The target is 5-formyltetrahydrofolate cyclo-ligase from a candidate division KSB1 bacterium.

Target sequence: MSNKVSLGFSENRSSTIAERKASLRAHLKNLRRNFPELERLRANAALFARLMNLPEYRAASVIHTFVSWRDEVDTHAIIKASFAAGKRVAVPRVPPDKSQLEHYFISDFAALVPGTLGILEPSSGPGVQSIPANTHVDVIFVPGLAFDRGGNRLGYGRAYYDHFLAGTMALKIGLAFALQIVEEVPVAPHDQRVDLIITEQEVIRTATGNAHQRR

Starting minibinder: MDERAMIEIFKEFYQAIEDARERERESGNSSSSSSDDEFEEARKELLEMMDEFLEYMEDEERQ

The two are predicted to dock like this:
Amino acid sequence: MSNKVSLGFSENRSSTIAERKASLRAHLKNLRRNFPELERLRANAALFARLMNLPEYRAASVIHTFVSWRDEVDTHAIIKASFAAGKRVAVPRVPPDKSQLEHYFISDFAALVPGTLGILEPSSGPGVQSIPANTHVDVIFVPGLAFDRGGNRLGYGRAYYDHFLAGTMALKIGLAFALQIVEEVPVAPHDQRVDLIITEQEVIRTATGNAHQRR
Amino acid sequence: MDERAMIEIFKEFYQAIEDARERERESGNSSSSSSDDEFEEARKELLEMMDEFLEYMEDEERQ
Repeated sequence: MSNKVSLGFSENRSSTIAERKASLRAHLKNLRRNFPELERLRANAALFARLMNLPEYRAASVIHTFVSWRDEVDTHAIIKASFAAGKRVAVPRVPPDKSQLEHYFISDFAALVPGTLGILEPSSGPGVQSIPANTHVDVIFVPGLAFDRGGNRLGYGRAYYDHFLAGTMALKIGLAFALQIVEEVPVAPHDQRVDLIITEQEVIRTATGNAHQRR
Repeated sequence: MDERAMIEIFKEFYQAIEDARERERESGNSSSSSSDDEFEEARKELLEMMDEFLEYMEDEERQ
């Protein structure tokens, strides 16, 4: 192939981008798996306290959040705190056919029950209301394996959040441990950015997030 | 914001730290004084976070 010198082209970079993403995902999964438990617990508490003081969160009446699993940033505490603050809380669910995220308002934390693999998901009982993906929310808490300071996000490879985020005007807040902040996330054409990133050490305000505030 | 609910959330963080300490002890890590020091520091940090947050809530309510 005579174009090896030209691997910077968008088409070649898309192929190279996919390989770079896969390599970065493997690296971050390993870092997170090896994050010592006590340090993760301390980080979760510190991140929680930082979020509780964030003006954008305190002002939000309706939030959407992933329901954390395993070694992700702990959102269970965030869900409980949001209810304590009188906020409405929406959560996603991956349907059995794994097509797109389904979204639900829940009335309290007890509306989350263990599903397949033990991941908490909205029950089919009272206190759970199916909602369209474009339902108005003020803030979306966004998961990821990595973020960079420009707000680019590396997800788990199924593009669920890229599809979801493309259809919303909500303030997008990435939740991550500091070890998940990388110099550069490889970017593909339909990848969605976040506006803010909160870690146990700082709040990172991106250029997109600054424009959101000024509006 | 419900202050009692927030205290319960901080208690859950505290309990998670205590559960981790118990697992460390059961794993046979005999360097208990070093390990206990790290867990004790984590506990102190958590209590400080809770106190600061509760003071913040009181100040906001006076606003």

All structures and binding outcomes here are computed predictions, not experimental measurements.

## Candidate 1

D2->L + M49->Y + F53->H ranks far worse than the starting design, our initial reference. There, the binder's D2 makes a backbone hydrogen bond to target A84, while M49 rests on target A45, A46 and A49, and F53 on target M52. Histidine may be too polar beside that methionine, but with no reliable pose we cannot assign blame.

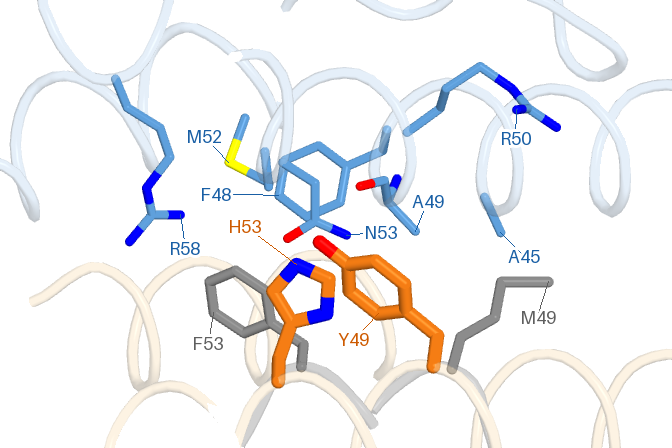
M49->Y and F53->H overlaid on the earlier pose near target A45, A49 and M52, with old side chains gray, new ones orange and target residues blue. In every panel, a dashed line is a polar contact in that particular model; the text follows the consensus of the predictions, so the two can differ.

## Candidate 2

I9->D + F39->W + E41->Q gives a large predicted loss, and the complex is uncertain. In the reference, I9 nestles among target F48, A77, K80 and A81, F39 leans on target L38, and E41 only grazes target R42. Putting a carboxylate into the largely nonpolar site at position 9 is the likeliest problem.

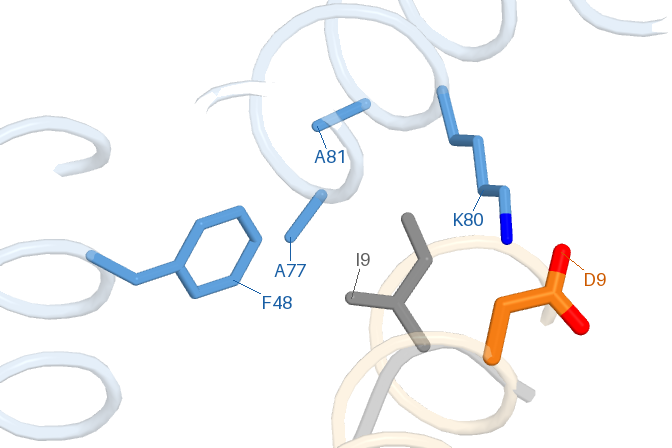
I9->D overlaid on the earlier pose, with target F48, A77, K80 and A81.

## Candidate 3

With K11->L + F13->L + S31->K, the design ranks far worse. Binder positions 11 and 31 make no lasting contact before or after. F13 spans target N44, A45, F48 and A77, whereas leucine reaches only A45 and F48, and the binder's A16 also loses target L41. I suspect this site needs the breadth of the ring.

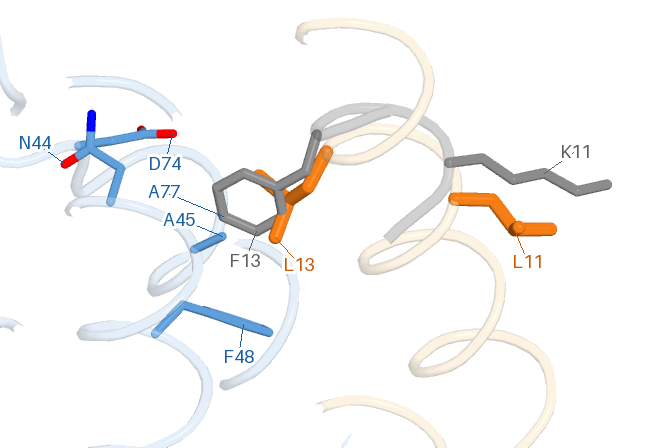
F13->L and K11->L, with target N44, A45, F48 and A77.

## Candidate 4

A large predicted loss follows F13->L + I17->M + R23->T. Besides shrinking F13 again, this replaces the isoleucine lying against target L41 and removes the arginine that pairs with target E37. Threonine cannot supply that salt bridge, though without a dependable pose its share of the cost is unknown.

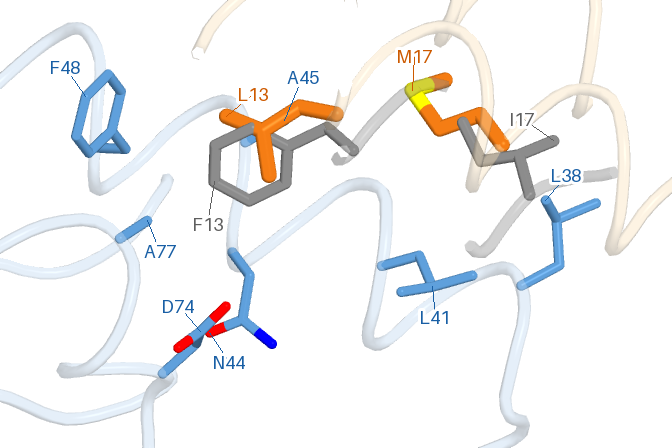
F13->L and I17->M, with target L41, A45 and F48.

## Candidate 5

I9->V + E12->L + M49->Q ranks worse. Valine keeps three of isoleucine's partners but loses target A81, leucine touches target K80 without the former salt bridge, and glutamine gives up target A45. The binder's M6 also trades target F48 for A84. Thinner packing and the missing charge pair could both contribute.

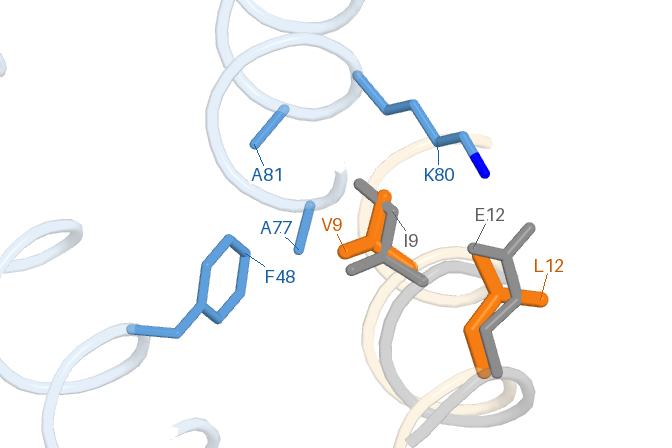
I9->V and E12->L, with target F48, A77, K80 and A81.

## Candidate 6

For F13->L + I17->V + M49->G, the predicted loss is large. All three trim side chains that cover the target's helical face from L41 to A49, and glycine may also destabilize the binder's second helix. The new contacts cannot be modelled with confidence.

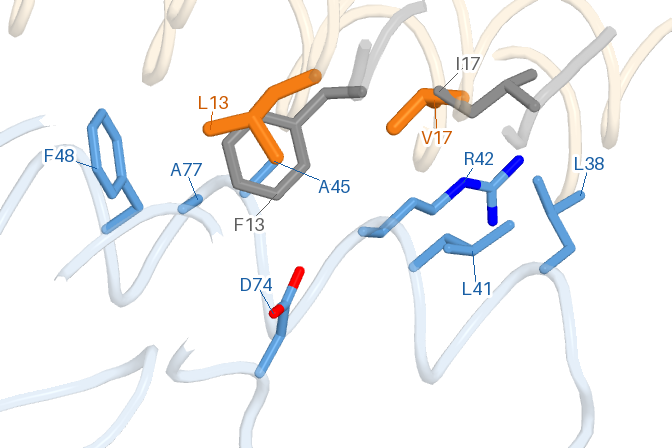
F13->L and I17->V, with target L41, A45 and F48.

## Candidate 7

I9->D + I17->V + F39->I ranks far below the reference, with no settled binding mode. Aspartate again replaces the isoleucine beside target F48, while the other mutations shrink the residues facing target L41 and L38. Both aspartate candidates fare badly, but neither tests it alone.

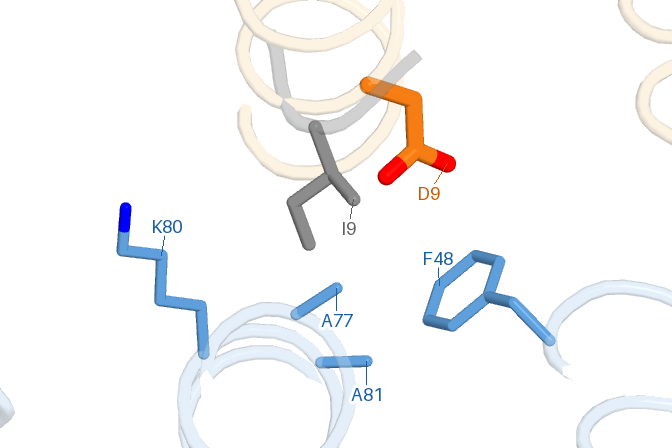
I9->D overlaid on the earlier pose, with target F48, A77, K80 and A81.

## Candidate 8

The combination F13->Y + I17->Y + A42->S brings a large predicted loss. It adds hydroxyls where the reference presents hydrocarbon to target F48, L41 and R42, respectively. Crowding or an unpaired buried hydroxyl would be plausible, but the pose is too uncertain to tell.

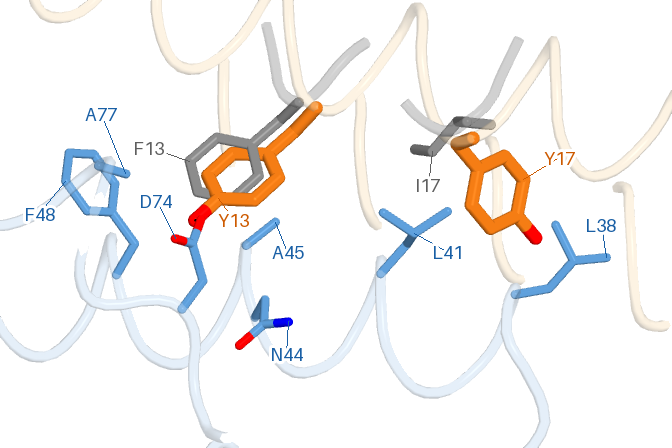
F13->Y and I17->Y, with target L41, A45, F48 and A77.

## Candidate 9

E12->D + E45->D + E60->D ranks worse. All three salt bridges survive, to target K80, R42 and R58 respectively, so the contacts do not explain the result. Aspartate is shorter than glutamate and a poorer helix former, which may matter at these three helical positions.

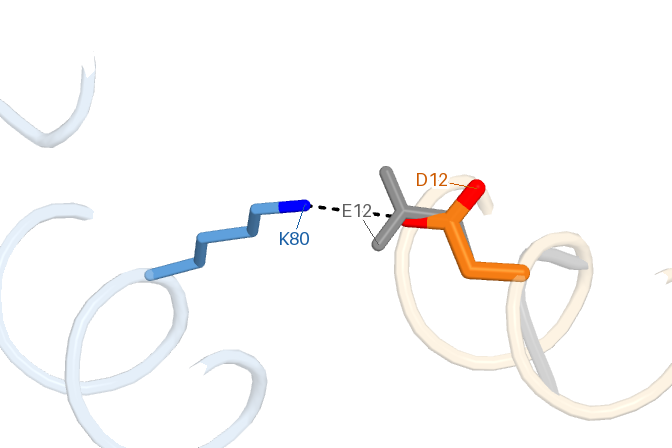
E12->D, with target K80.

## Candidate 10

M6->I + A20->K + F39->R is a large predicted loss and yields no trustworthy complex. The binder's flexible M6 fits against target F48, M52 and A81, where a branched residue might sit awkwardly. Lysine replaces a small contact with target E37, and arginine puts charge where phenylalanine met target L38.

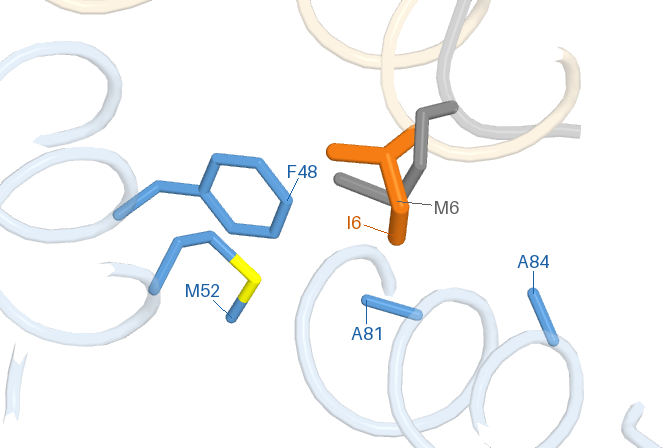
M6->I, with target F48, M52, A81 and A84.

## Candidate 11

M6->L + I17->F + A20->R also ranks far worse. Position 6 again loses methionine, and larger residues now replace those facing target L41 and E37. A positive charge near E37 looks attractive, yet neither candidate placing one at position 20 docks convincingly. Space may be limiting, although the accompanying mutations cloud that reading.

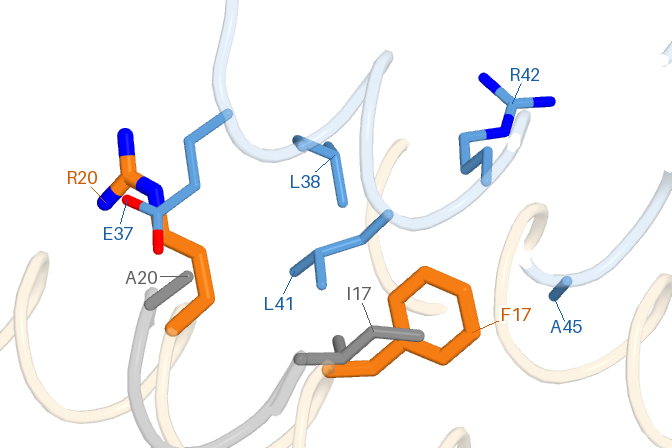
I17->F and A20->R, with target E37, L38 and L41.

## Candidate 12

The prediction for D2->L + R23->N + E45->R is a large loss, with the pose unresolved. Leucine changes the residue beside target A84, and the other two mutations remove the charge pairs with target E37 and R42. Arginine at binder position 45 would face another arginine, so repulsion is a reasonable suspect.

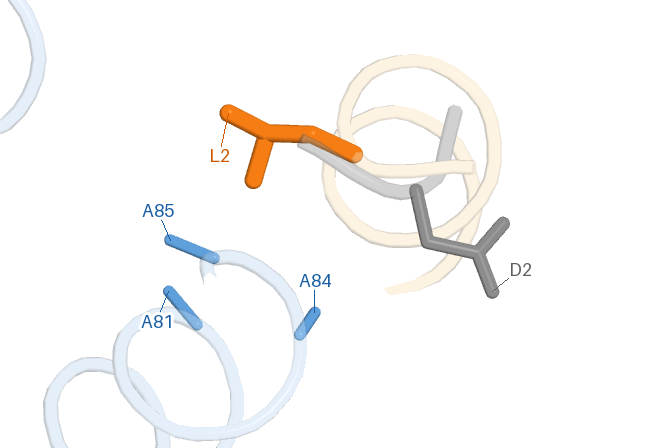
D2->L, with target A81, A84 and A85.

## Candidate 13

F39->Y + M49->Y + Y56->M gives a predicted gain and becomes the reference. Y39 keeps the contact with target L38, and Y49 covers target A45, A46 and A49, whose small side chains plausibly leave room for a flat ring. M56 retains target R58 and adds N53. Elsewhere, the binder's M6 gains target A84 while A16 slips away from target L41. No mutation earns the credit alone, but M49->Y, also present in candidate 1, is evidently acceptable in this company.

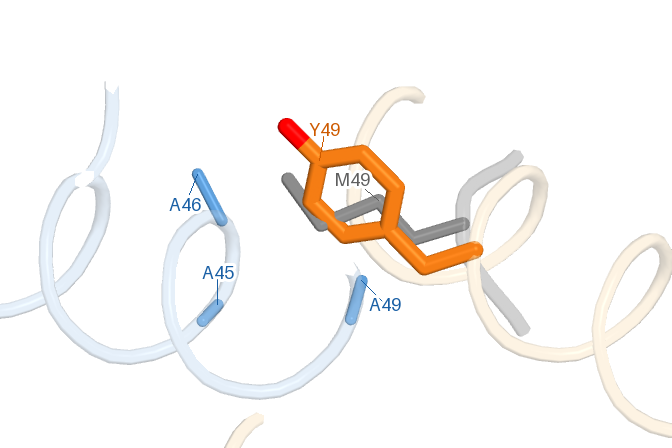
M49->Y, with target A45, A46 and A49.

## Candidate 14

Against the new reference, M6->W + F10->Y + I17->Y ranks far worse. Binder M6 and F10 both contact target F48, and I17 contacts target L41. Enlarging all three, particularly with tryptophan, may overfill the interface, though no credible pose emerges to show it.

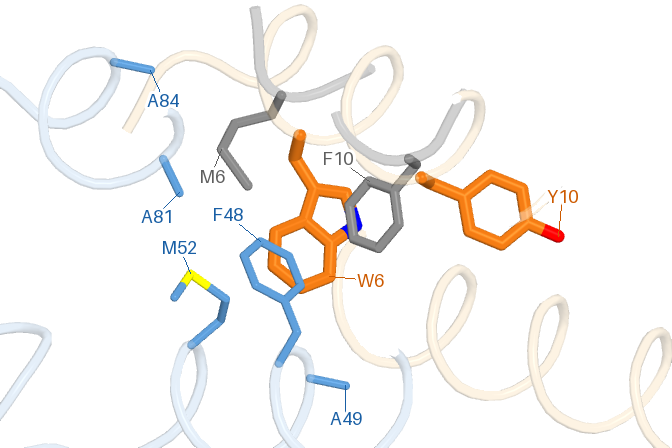
M6->W and F10->Y, with target F48, M52 and A81.

## Candidate 15

F10->L + A16->K + R23->F produces a large predicted loss. K16 packs against target L41 and makes a new salt bridge to target D74. However, L10 only brushes target F48, F23 loses the bridge to target E37 without finding another partner, and binder D2 and M6 stop packing against target A84. The new charge pair apparently cannot offset these losses.

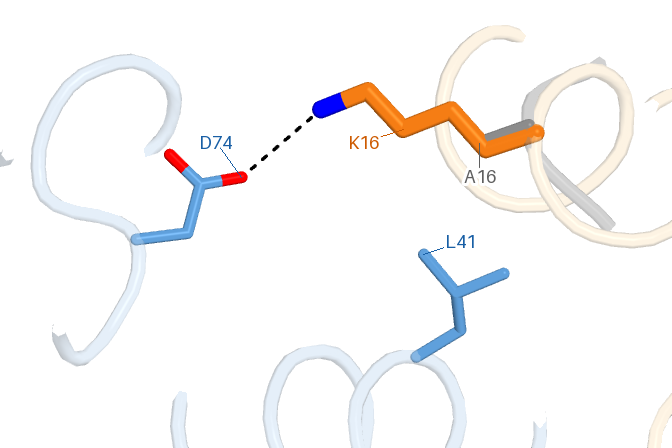
A16->K, with target L41 and D74.

## Candidate 16

D2->L + F10->Y + L46->I ranks better, and all three mutations are kept. L2 exchanges the backbone hydrogen bond to target A84 for nonpolar contact across A84 and A85, a natural match for two alanines. Y10 stays against target F48, and I46, like the leucine before it, hardly reaches target A45. The binder's I17 gains target L38, while M1 loses target A85 and M6 loses target A84. Both D2->L and F10->Y appeared in earlier losses, which shows how little a combination says about each member.

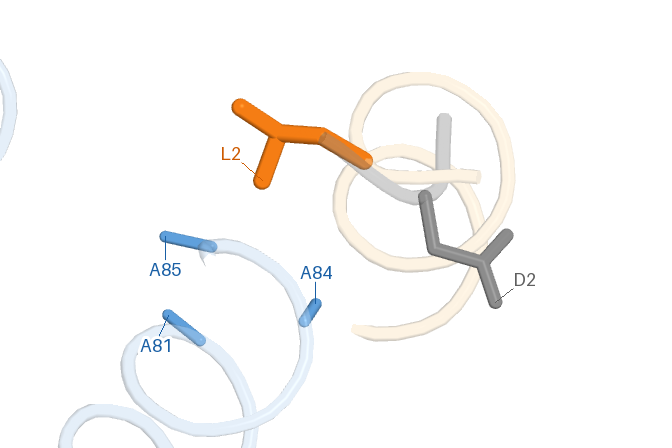
D2->L, with target A81, A84 and A85.

## What the target wants

The best design is candidate 16, which carries forward the mutations of candidate 13. It ranks better than the start and has a confidently predicted interface.

Final sequence: MLERAMIEIYKEFYQAIEDARERERESGNSSSSSSDDEYEEARKEILEYMDEFLEMMEDEERQ

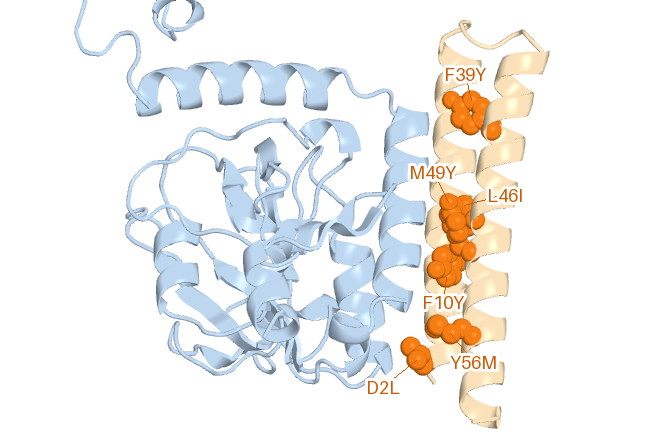
The final complex, with the target pale blue, the binder pale orange and side chains that differ from the start as orange spheres.

The predictions favor a nonpolar core around target F48, built from binder M6, I9, F13 and an aromatic residue at position 10. Binder I17 and an aromatic residue at 39 cover the target's L38 and L41 patch, with small alanines at binder positions 16, 20 and 42. The best design also lays Y49 over target A45, A46 and A49, L2 over target A84 and A85, and M56 against target R58.

Around this core, the predictions favor complementary charges on long side chains: binder E12, E45 and E60 for target K80, R42 and R58, and binder R23 for target E37.

They disfavor combinations that put charge at binder position 9, replace F13 or I17, enlarge position 20, break the salt bridges or shorten the glutamates to aspartate. Since every candidate changes three residues at once, these preferences for individual positions remain inferences.